The starting design is a nanobody (VHH) directed at a glyoxalase/bleomycin resistance protein/dioxygenase from Bacillota. All structures and binding effects described here are computed predictions, not experimental measurements.

Target sequence: MYKGLGHIALTVADMDASISFYCRQLGFEEAFAIHDDEGNPWIEYIKIAPGQFIELFHGGRVHVETAPGTIGFNHLCVEVTDMAALVRHLNEQGVPIDVGPLRGKDFNEQCWVTDPDGNPIEFMAIDPRSPHVKS

Starting nanobody sequence: QLQLVESGGGLVQAGGSLRLSCTASGSVYNAGWFRQGPGKEREFVAYIFYRMGISYYADSVKGRFTISRDNAKNTLYLQMNSLKSEDTAVYYCAAHVGANRRHRVWGKGTRVTVSS

Modelled complex:
């Protein structure tokens, strides 16, 4: 019945900054755009992998105040094939690495960055010992 | 704009403890500690994402260092216990800031020297 995740959606404050981050710096593909009924820019689709997208919505102006224990969206995780190669790419593109690389309790390697709106993004390389492989 | 001021560095014997402070002049979102030892590149030490409320540590300090914060004082702490000579470094506080969140702001650093 289900084929997988289609997309996640973010509302962004500065679309040019977000496109620069996700496409130029991270290397994702700028796929297509959707305009509203009045013909104004509305949604930008960013391709992470075949059939998997991030939707970026124009018009963000207000951040949700967050504290430990705030209910809601936690973070985005993007699986990568090679953590060392990812780290080199992030450094070459000037993306600050906030955490790691380090190994988690699930044996997977991970590192973290922050997008232009302050969203945490995890990069994860699957380890053969991980529960993820058995699932 | 946002300024970060570290304090609490100094000379300490191996096995000892030290607490570093980082005071911000305004709101921060994600913040942590990095260090640079003699002749080495700057490295990640500890970090906290405010949204997640979870702390991350480099393997070399896990179990010995604790990051915490006091939101009322805009202050980030690093409690360093069981210090080793390998912990000798200049320690930097870093944070992502409001409207320019992809840029990290750095403090000037505070020196920690661990003697045998």
């Amino acid at each position: 019945m289900y084929k997988g995740l289609g997309h996640i959606a973010l509302t962004v404050a500065d679309m040019d900054a977000s496109i620069s981050f996700y496409c130029r710096q991270l290397g994702f593909e700028e796929a297509f755009a959707i305009h509203d009924d009045e013909g104004n820019p509305w949604i930008e689709y960013i391709k992470i992998a075949p059939g998997q997208f991030i939707e970026l919505f124009h018009g963000g102006r207000v951040h949700v105040e967050t504290a430990p224990g705030t209910i809601g969206f936690n973070h985005l995780c993007v699986e990568v094939t090679d953590m060392a190669a990812l780290v080199r790419h992030l450094n070459e593109q000037g993306v600050p690495i906030d955490v790691g690389p380090l190994r988690g309790k699930d044996f997977n390697e991970q590192c973290w960055v922050t997008d232009p709106d302050g969203n945490p993004i995890e990069f994860m390389a699957i380890d053969p010992r991980s529960p993820h492989v058995k699932s | 704009q946002l300024q970060l001021v570290e304090s609490g560095g100094g000379l300490v014997q191996a096995g000892g403890s030290l607490r570093l402070s980082c005071t911000a002049s305004g709101s921060v979102y994600n913040a942590g500690w990095f260090r640079q030892g003699p002749g080495k590149e700057r490295e990640f030490v500890a970090y906290i994402f405010y949204r997640m409320g979870i702390s991350y540590y480099a393997d070399s300090v896990k179990g010995r260092f604790t990051i915490s914060r006091d939101n009322a004082k805009n202050t980030l702490y690093l409690q360093m216990n069981s210090l080793k000579s390998e912990d000798t470094a200049v320690y930097y506080c870093a944070a992502h800031v409001g409207a320019n969140r992809r840029h990290r702001v750095w403090g000037k650093g505070t020196r920690v020297t661990v003697s045998s």

Residues are numbered sequentially along each chain, not by an antibody scheme. The nanobody lies across target strands and their neighboring loops. Binder F44, Y47, F49, M52 and Y56 cover a largely nonpolar patch around target V99, W112 and P120. Binder Y47 and H96 hydrogen-bond to target D98, and binder N30 to target T114, while binder R101, R102 and R104 reach the surrounding loops. Each trial modifies the parent sequence, meaning the best design up to that point.

## Trial 1

The first mutations are H96->R + H103->K. Binder H96 hydrogen-bonds to target D98 and rests against T114, whereas H103 has no steady target contact. Predicted affinity increases, and both mutations are carried forward. R96 forms a salt bridge with target D98 and a hydrogen bond to the P96 backbone, and binder R51 gains contact with target V64. K103 still has no steady partner, so pairing arginine with the acidic D98 is the likelier cause, although the mutations are not tested separately.

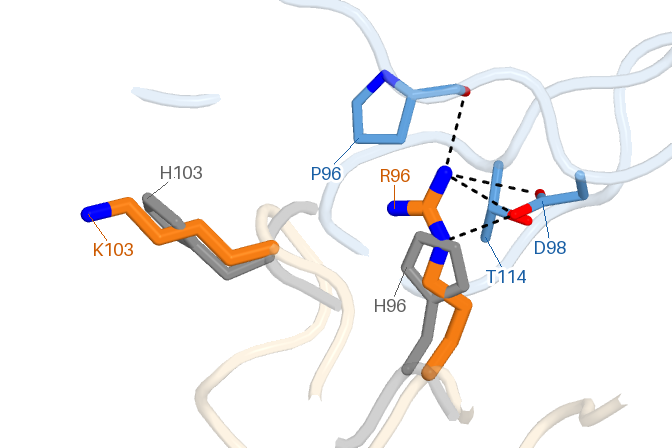
H96->R + H103->K near target P96, D98 and T114, with old side chains in gray, new ones in orange and target residues in blue. Throughout, dashed lines are the polar contacts of just the one model drawn; the text goes by what most predictions agree on, which may be fewer bonds.

## Trial 2

F49->K + R51->Y replaces a ring lying on target V99, W112 and P120, and an arginine that touches target V64 and hydrogen-bonds to N119. Computed binding goes down sharply. The variant has no reliable pose, so its contacts are unknown. Burying a charged lysine in a nonpolar patch is plausibly costly, but the tyrosine may also contribute.

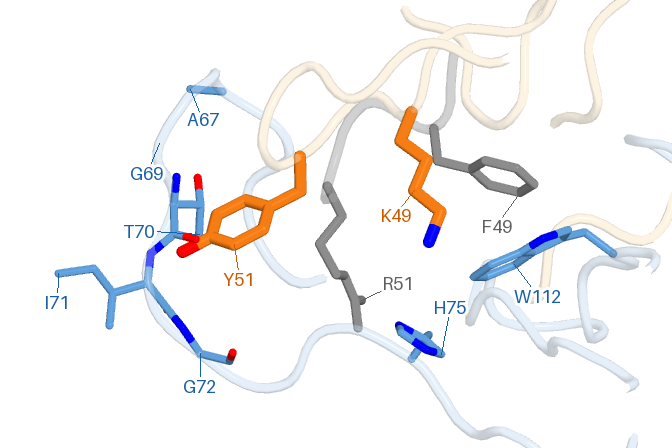
F49->K + R51->Y, with the variant laid onto the parent's pose near target A67, I71, H75 and W112.

## Trial 3

In R101->H + R104->K, both replaced arginines face target loops. R101 hydrogen-bonds to target H63 and touches P116 and D117, while R104 bonds to the target I97 backbone and forms a salt bridge with D98. Predicted affinity is essentially unchanged, and the parent sequence is retained. K104 keeps both interactions, suggesting that lysine can serve here. H101 only grazes the target and the hydrogen bonds from binder N30 and Y47 disappear, losses that new packing by F44 and Y50 may offset.

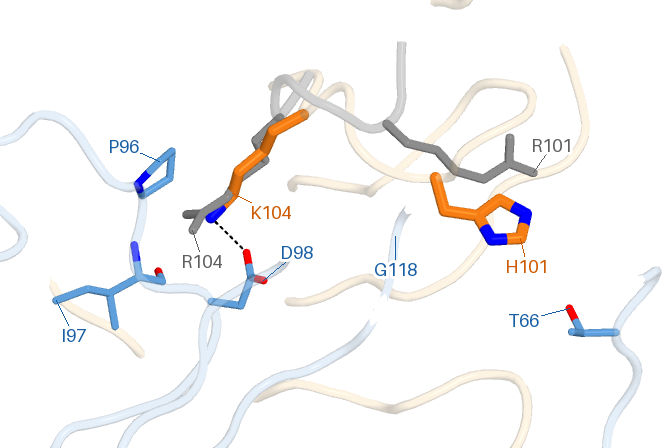
R101->H + R104->K, with the old binder laid onto the new pose near target T66, I97, D98 and G118.

## Trial 4

F49->Y adds a hydroxyl to the ring that sits on target V99, W112 and P120. The modelled interaction gets weaker. Y49 keeps those contacts and gains a hydrogen bond to target D98, but binder M52 loses contact with target N74. The new bond may not repay the cost of stripping water from a hydroxyl in these nonpolar surroundings.

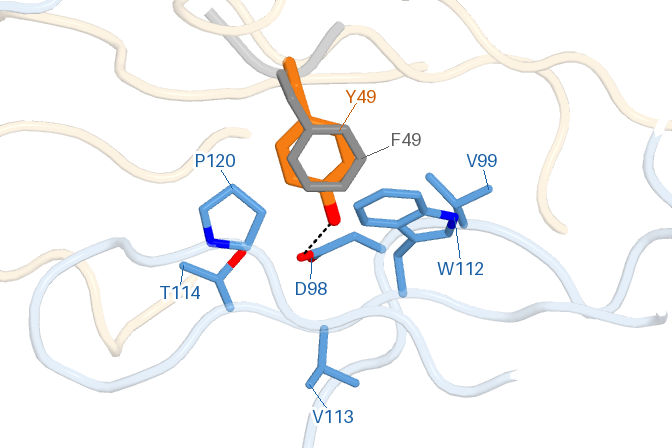
F49->Y among target D98, V99, W112 and P120.

## Trial 5

Y29->F + R104->Q alters a tyrosine resting on target T66 and the arginine that engages target I97 and D98. The pair is computed to be unfavorable. Both new side chains make only glancing contact, and binder N30 and Y47 lose their hydrogen bonds. Those bonds also vanish in trial 3 without a net penalty, which points toward the lost interactions at position 104, though an effect of F29 cannot be excluded.

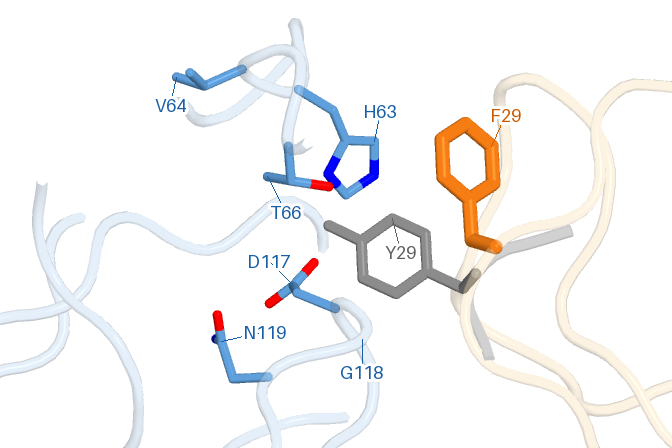
Y29->F near target V64, T66 and G118.

## Trial 6

R96->K + R104->L changes both arginines that pair with target D98 and bond to the backbone of P96 and I97. Predicted affinity decreases greatly, and no dependable pose emerges. Leucine cannot form a salt bridge, and lysine offers fewer hydrogen-bonding options than arginine, so the hold on this loop probably suffers.

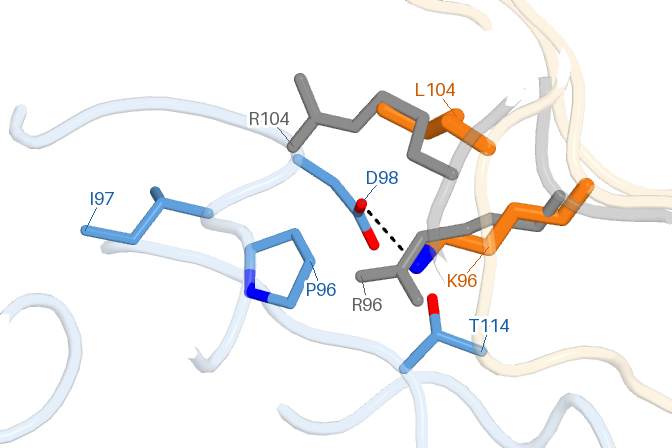
R96->K + R104->L beside target P96, I97, D98 and T114.

## Trial 7

The next pair is M52->T + R104->Y. Binder M52 lies against target N74, W112 and P120, and R104 engages target I97 and D98. The variant is far inferior by the score and cannot be placed with confidence. Threonine may be too short to fill the methionine's space, and tyrosine removes a positive charge beside D98; either could account for the loss.

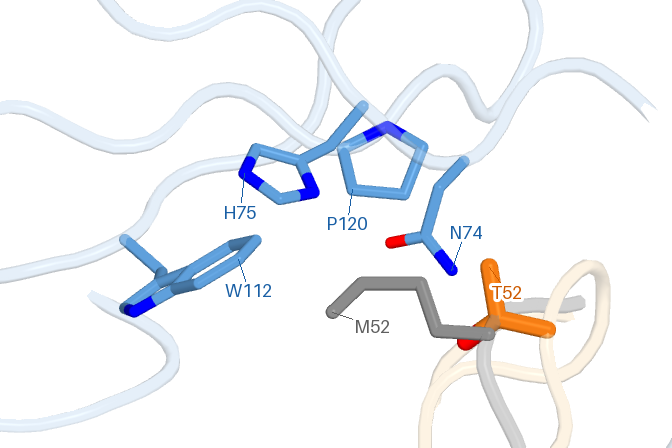
M52->T near target N74, H75, W112 and P120.

## Trial 8

M52->I alone exchanges the flexible side chain on target N74, W112 and P120 for a branched one. Computed binding goes down. I52 touches the same residues, but binder Y29, R51 and Y56 lose contact with target T66, V64 and L102, respectively. Branching near the backbone may shift how the nanobody sits, suggesting that shape matters here as well as hydrophobicity.

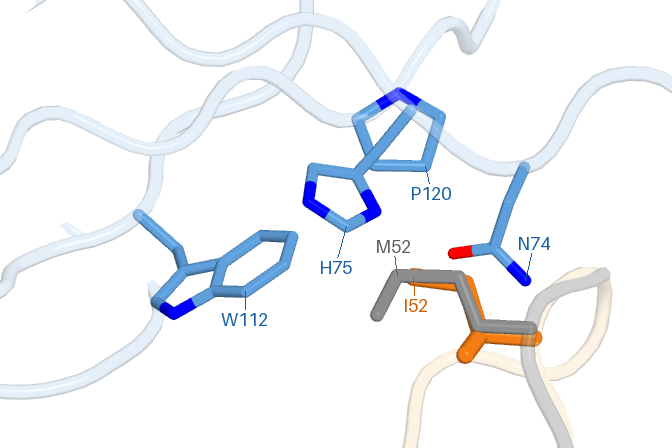
M52->I beside target N74, H75, W112 and P120.

## Trial 9

M52->I + K103->L again replaces the methionine on target N74, W112 and P120, together with a lysine that lacks a steady target partner. The modelled interaction is weaker than with the parent sequence. I52 retains only N74, and L103 makes no lasting contact. Given trial 8, the isoleucine is the probable cause.

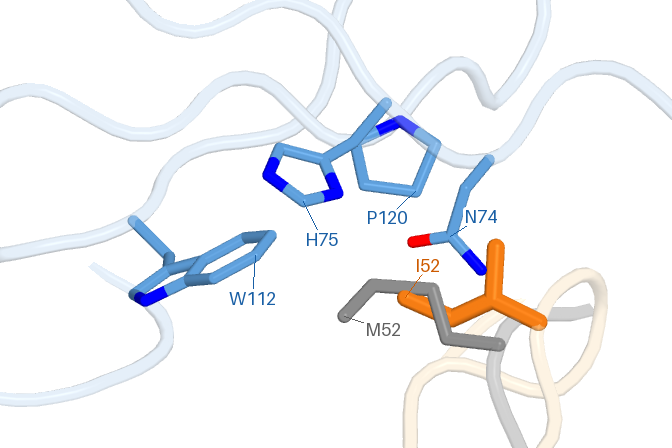
M52->I in the double mutant, with target N74, H75, W112 and P120.

## Trial 10

R96->Y replaces an arginine that contacts target P96 and T114 and forms a salt bridge with D98. Predicted affinity decreases. Like the original histidine, Y96 hydrogen-bonds to D98 and touches T114, but it lacks the salt bridge and the bond to the P96 backbone. This single mutation supports a preference for arginine's charge and reach.

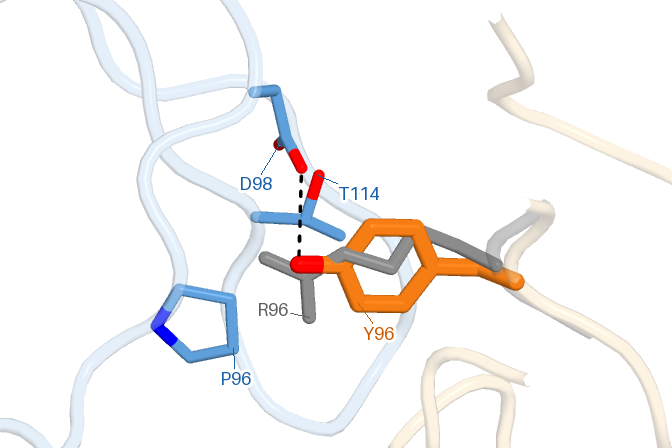
R96->Y next to target P96, D98 and T114.

## Trial 11

Y29->V + R51->I introduces aliphatic side chains. In the parent sequence, Y29 rests on target T66, while R51 touches target V64 and hydrogen-bonds to N119. The modelled interaction gets stronger, and this variant becomes the parent sequence. V29 meets target G118, I51 lies against target V64 and P120, and binder Y50 takes up the contact with T66. Compact nonpolar packing apparently outweighs the lost hydrogen bonds to target N119 and H63, the latter from binder R101. Neither mutation can be credited alone.

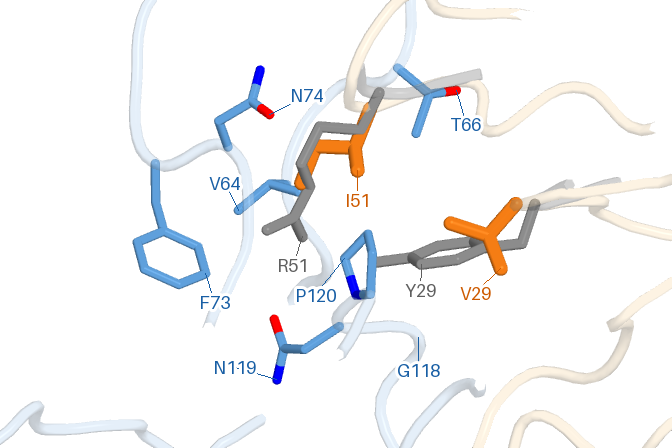
Y29->V + R51->I among target V64, T66, G118, N119 and P120.

## Trial 12

R96->W + R104->I puts hydrophobic residues in place of the arginines that hold target D98 and the adjacent backbone. The combination is computed to be highly unfavorable and yields no trustworthy pose. Neither replacement can balance the aspartate's charge, which probably explains much of the loss, and tryptophan's bulk may add to it.

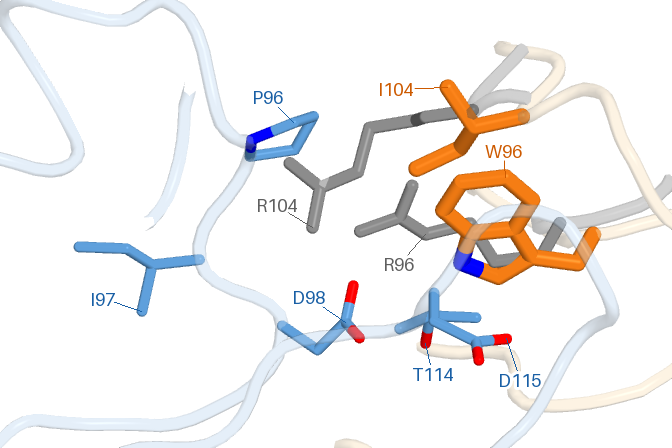
R96->W + R104->I near target P96, I97, D98 and T114.

## Trial 13

V28->T + R96->Y changes a valine that just brushes target T66 and the arginine that engages target P96, D98 and T114. By the score, the variant is inferior. T28 has no steady contact, Y96 again substitutes a hydrogen bond for the salt bridge, and binder R69 loses target T66 and P68. Trial 10 suggests that the tyrosine is mainly responsible.

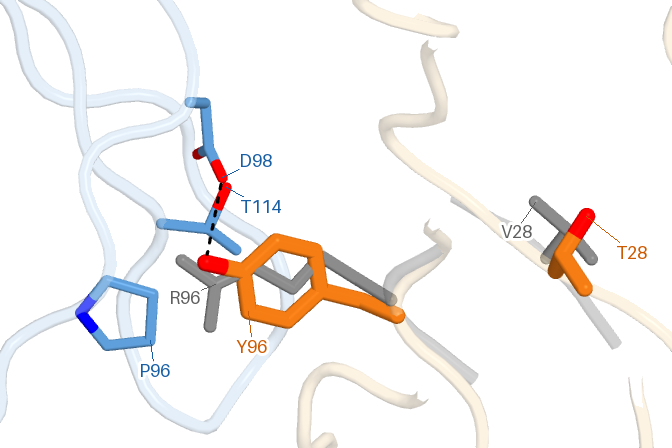
V28->T + R96->Y, shown with target P96, D98 and T114.

## Trial 14

In N30->Q + F49->A, the original asparagine hydrogen-bonds to target T114, and the phenylalanine covers target D98, V99, W112 and P120. Computed binding goes down steeply, leaving the pose uncertain. Removing the ring probably opens a cavity in the interface, and the longer glutamine may also fit poorly.

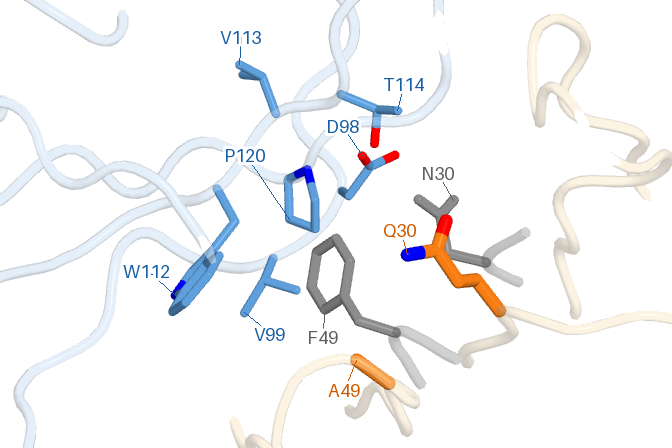
N30->Q + F49->A among target V99, W112, T114 and P120.

## Trial 15

R102->G removes a side chain from a residue that hydrogen-bonds to target H63, lies along P116, D117 and G118, and shares a backbone hydrogen bond with P116. Predicted affinity increases, and the mutation is kept. G102 only skims the target, while binder R101 regains its hydrogen bond to H63. The contacts alone do not explain the gain. Glycine may let the loop relax or relieve competition between adjacent arginines.

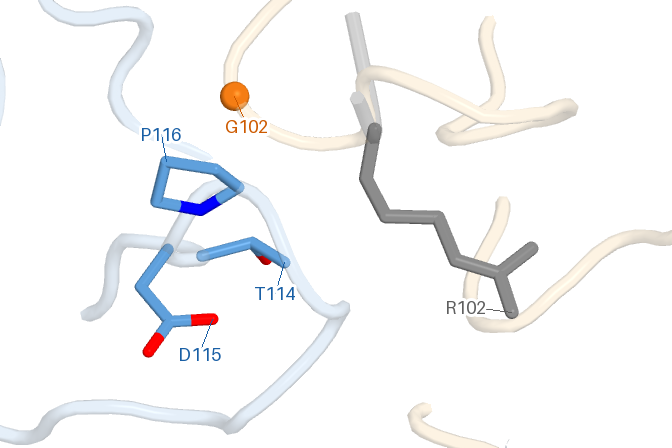
R102->G, with the old binder laid onto the new pose near target T114, D115 and P116.

## Final design and target preferences

The best design carries Y29->V + R51->I + H96->R + R102->G + H103->K. Its computed binding is far stronger than that of the starting design, and its interface is predicted with confidence.

Final sequence: QLQLVESGGGLVQAGGSLRLSCTASGSVVNAGWFRQGPGKEREFVAYIFYIMGISYYADSVKGRFTISRDNAKNTLYLQMNSLKSEDTAVYYCAARVGANRGKRVWGKGTRVTVSS

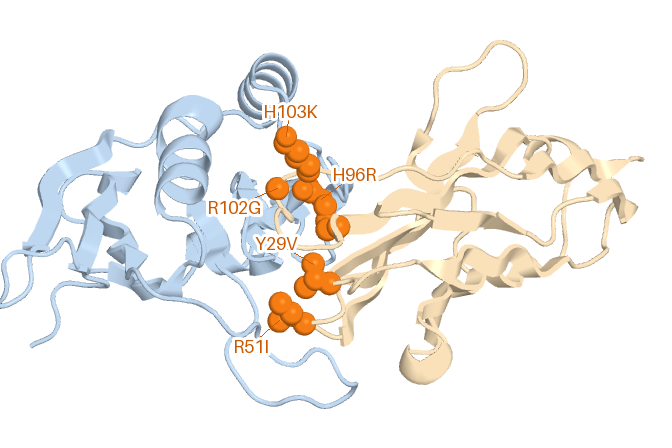
The final complex, with the target in pale blue, the binder in pale orange and side chains that differ from the start as orange spheres.

The predictions favor positive charge around target D98, supplied by arginine at binder position 96 and arginine, or possibly lysine, at 104. Both positions also hydrogen-bond to the neighboring target backbone. On the patch formed by target V99, W112 and P120, the preferred binder residues are phenylalanine at 49 and flexible, unbranched methionine at 52. Compact nonpolar residues at 29 and 51 are favored as a pair, and glycine is preferred to arginine at 102. Binder N30, Y47 and R101 add hydrogen bonds, although these appear more dispensable.

The predictions argue against uncharged residues at 96 or 104, a hydroxyl, charge or truncation at 49, and branching near the backbone at 52. An extra hydrogen bond does not by itself raise predicted affinity; matching charge at D98 and nonpolar shape around W112 appears to matter more.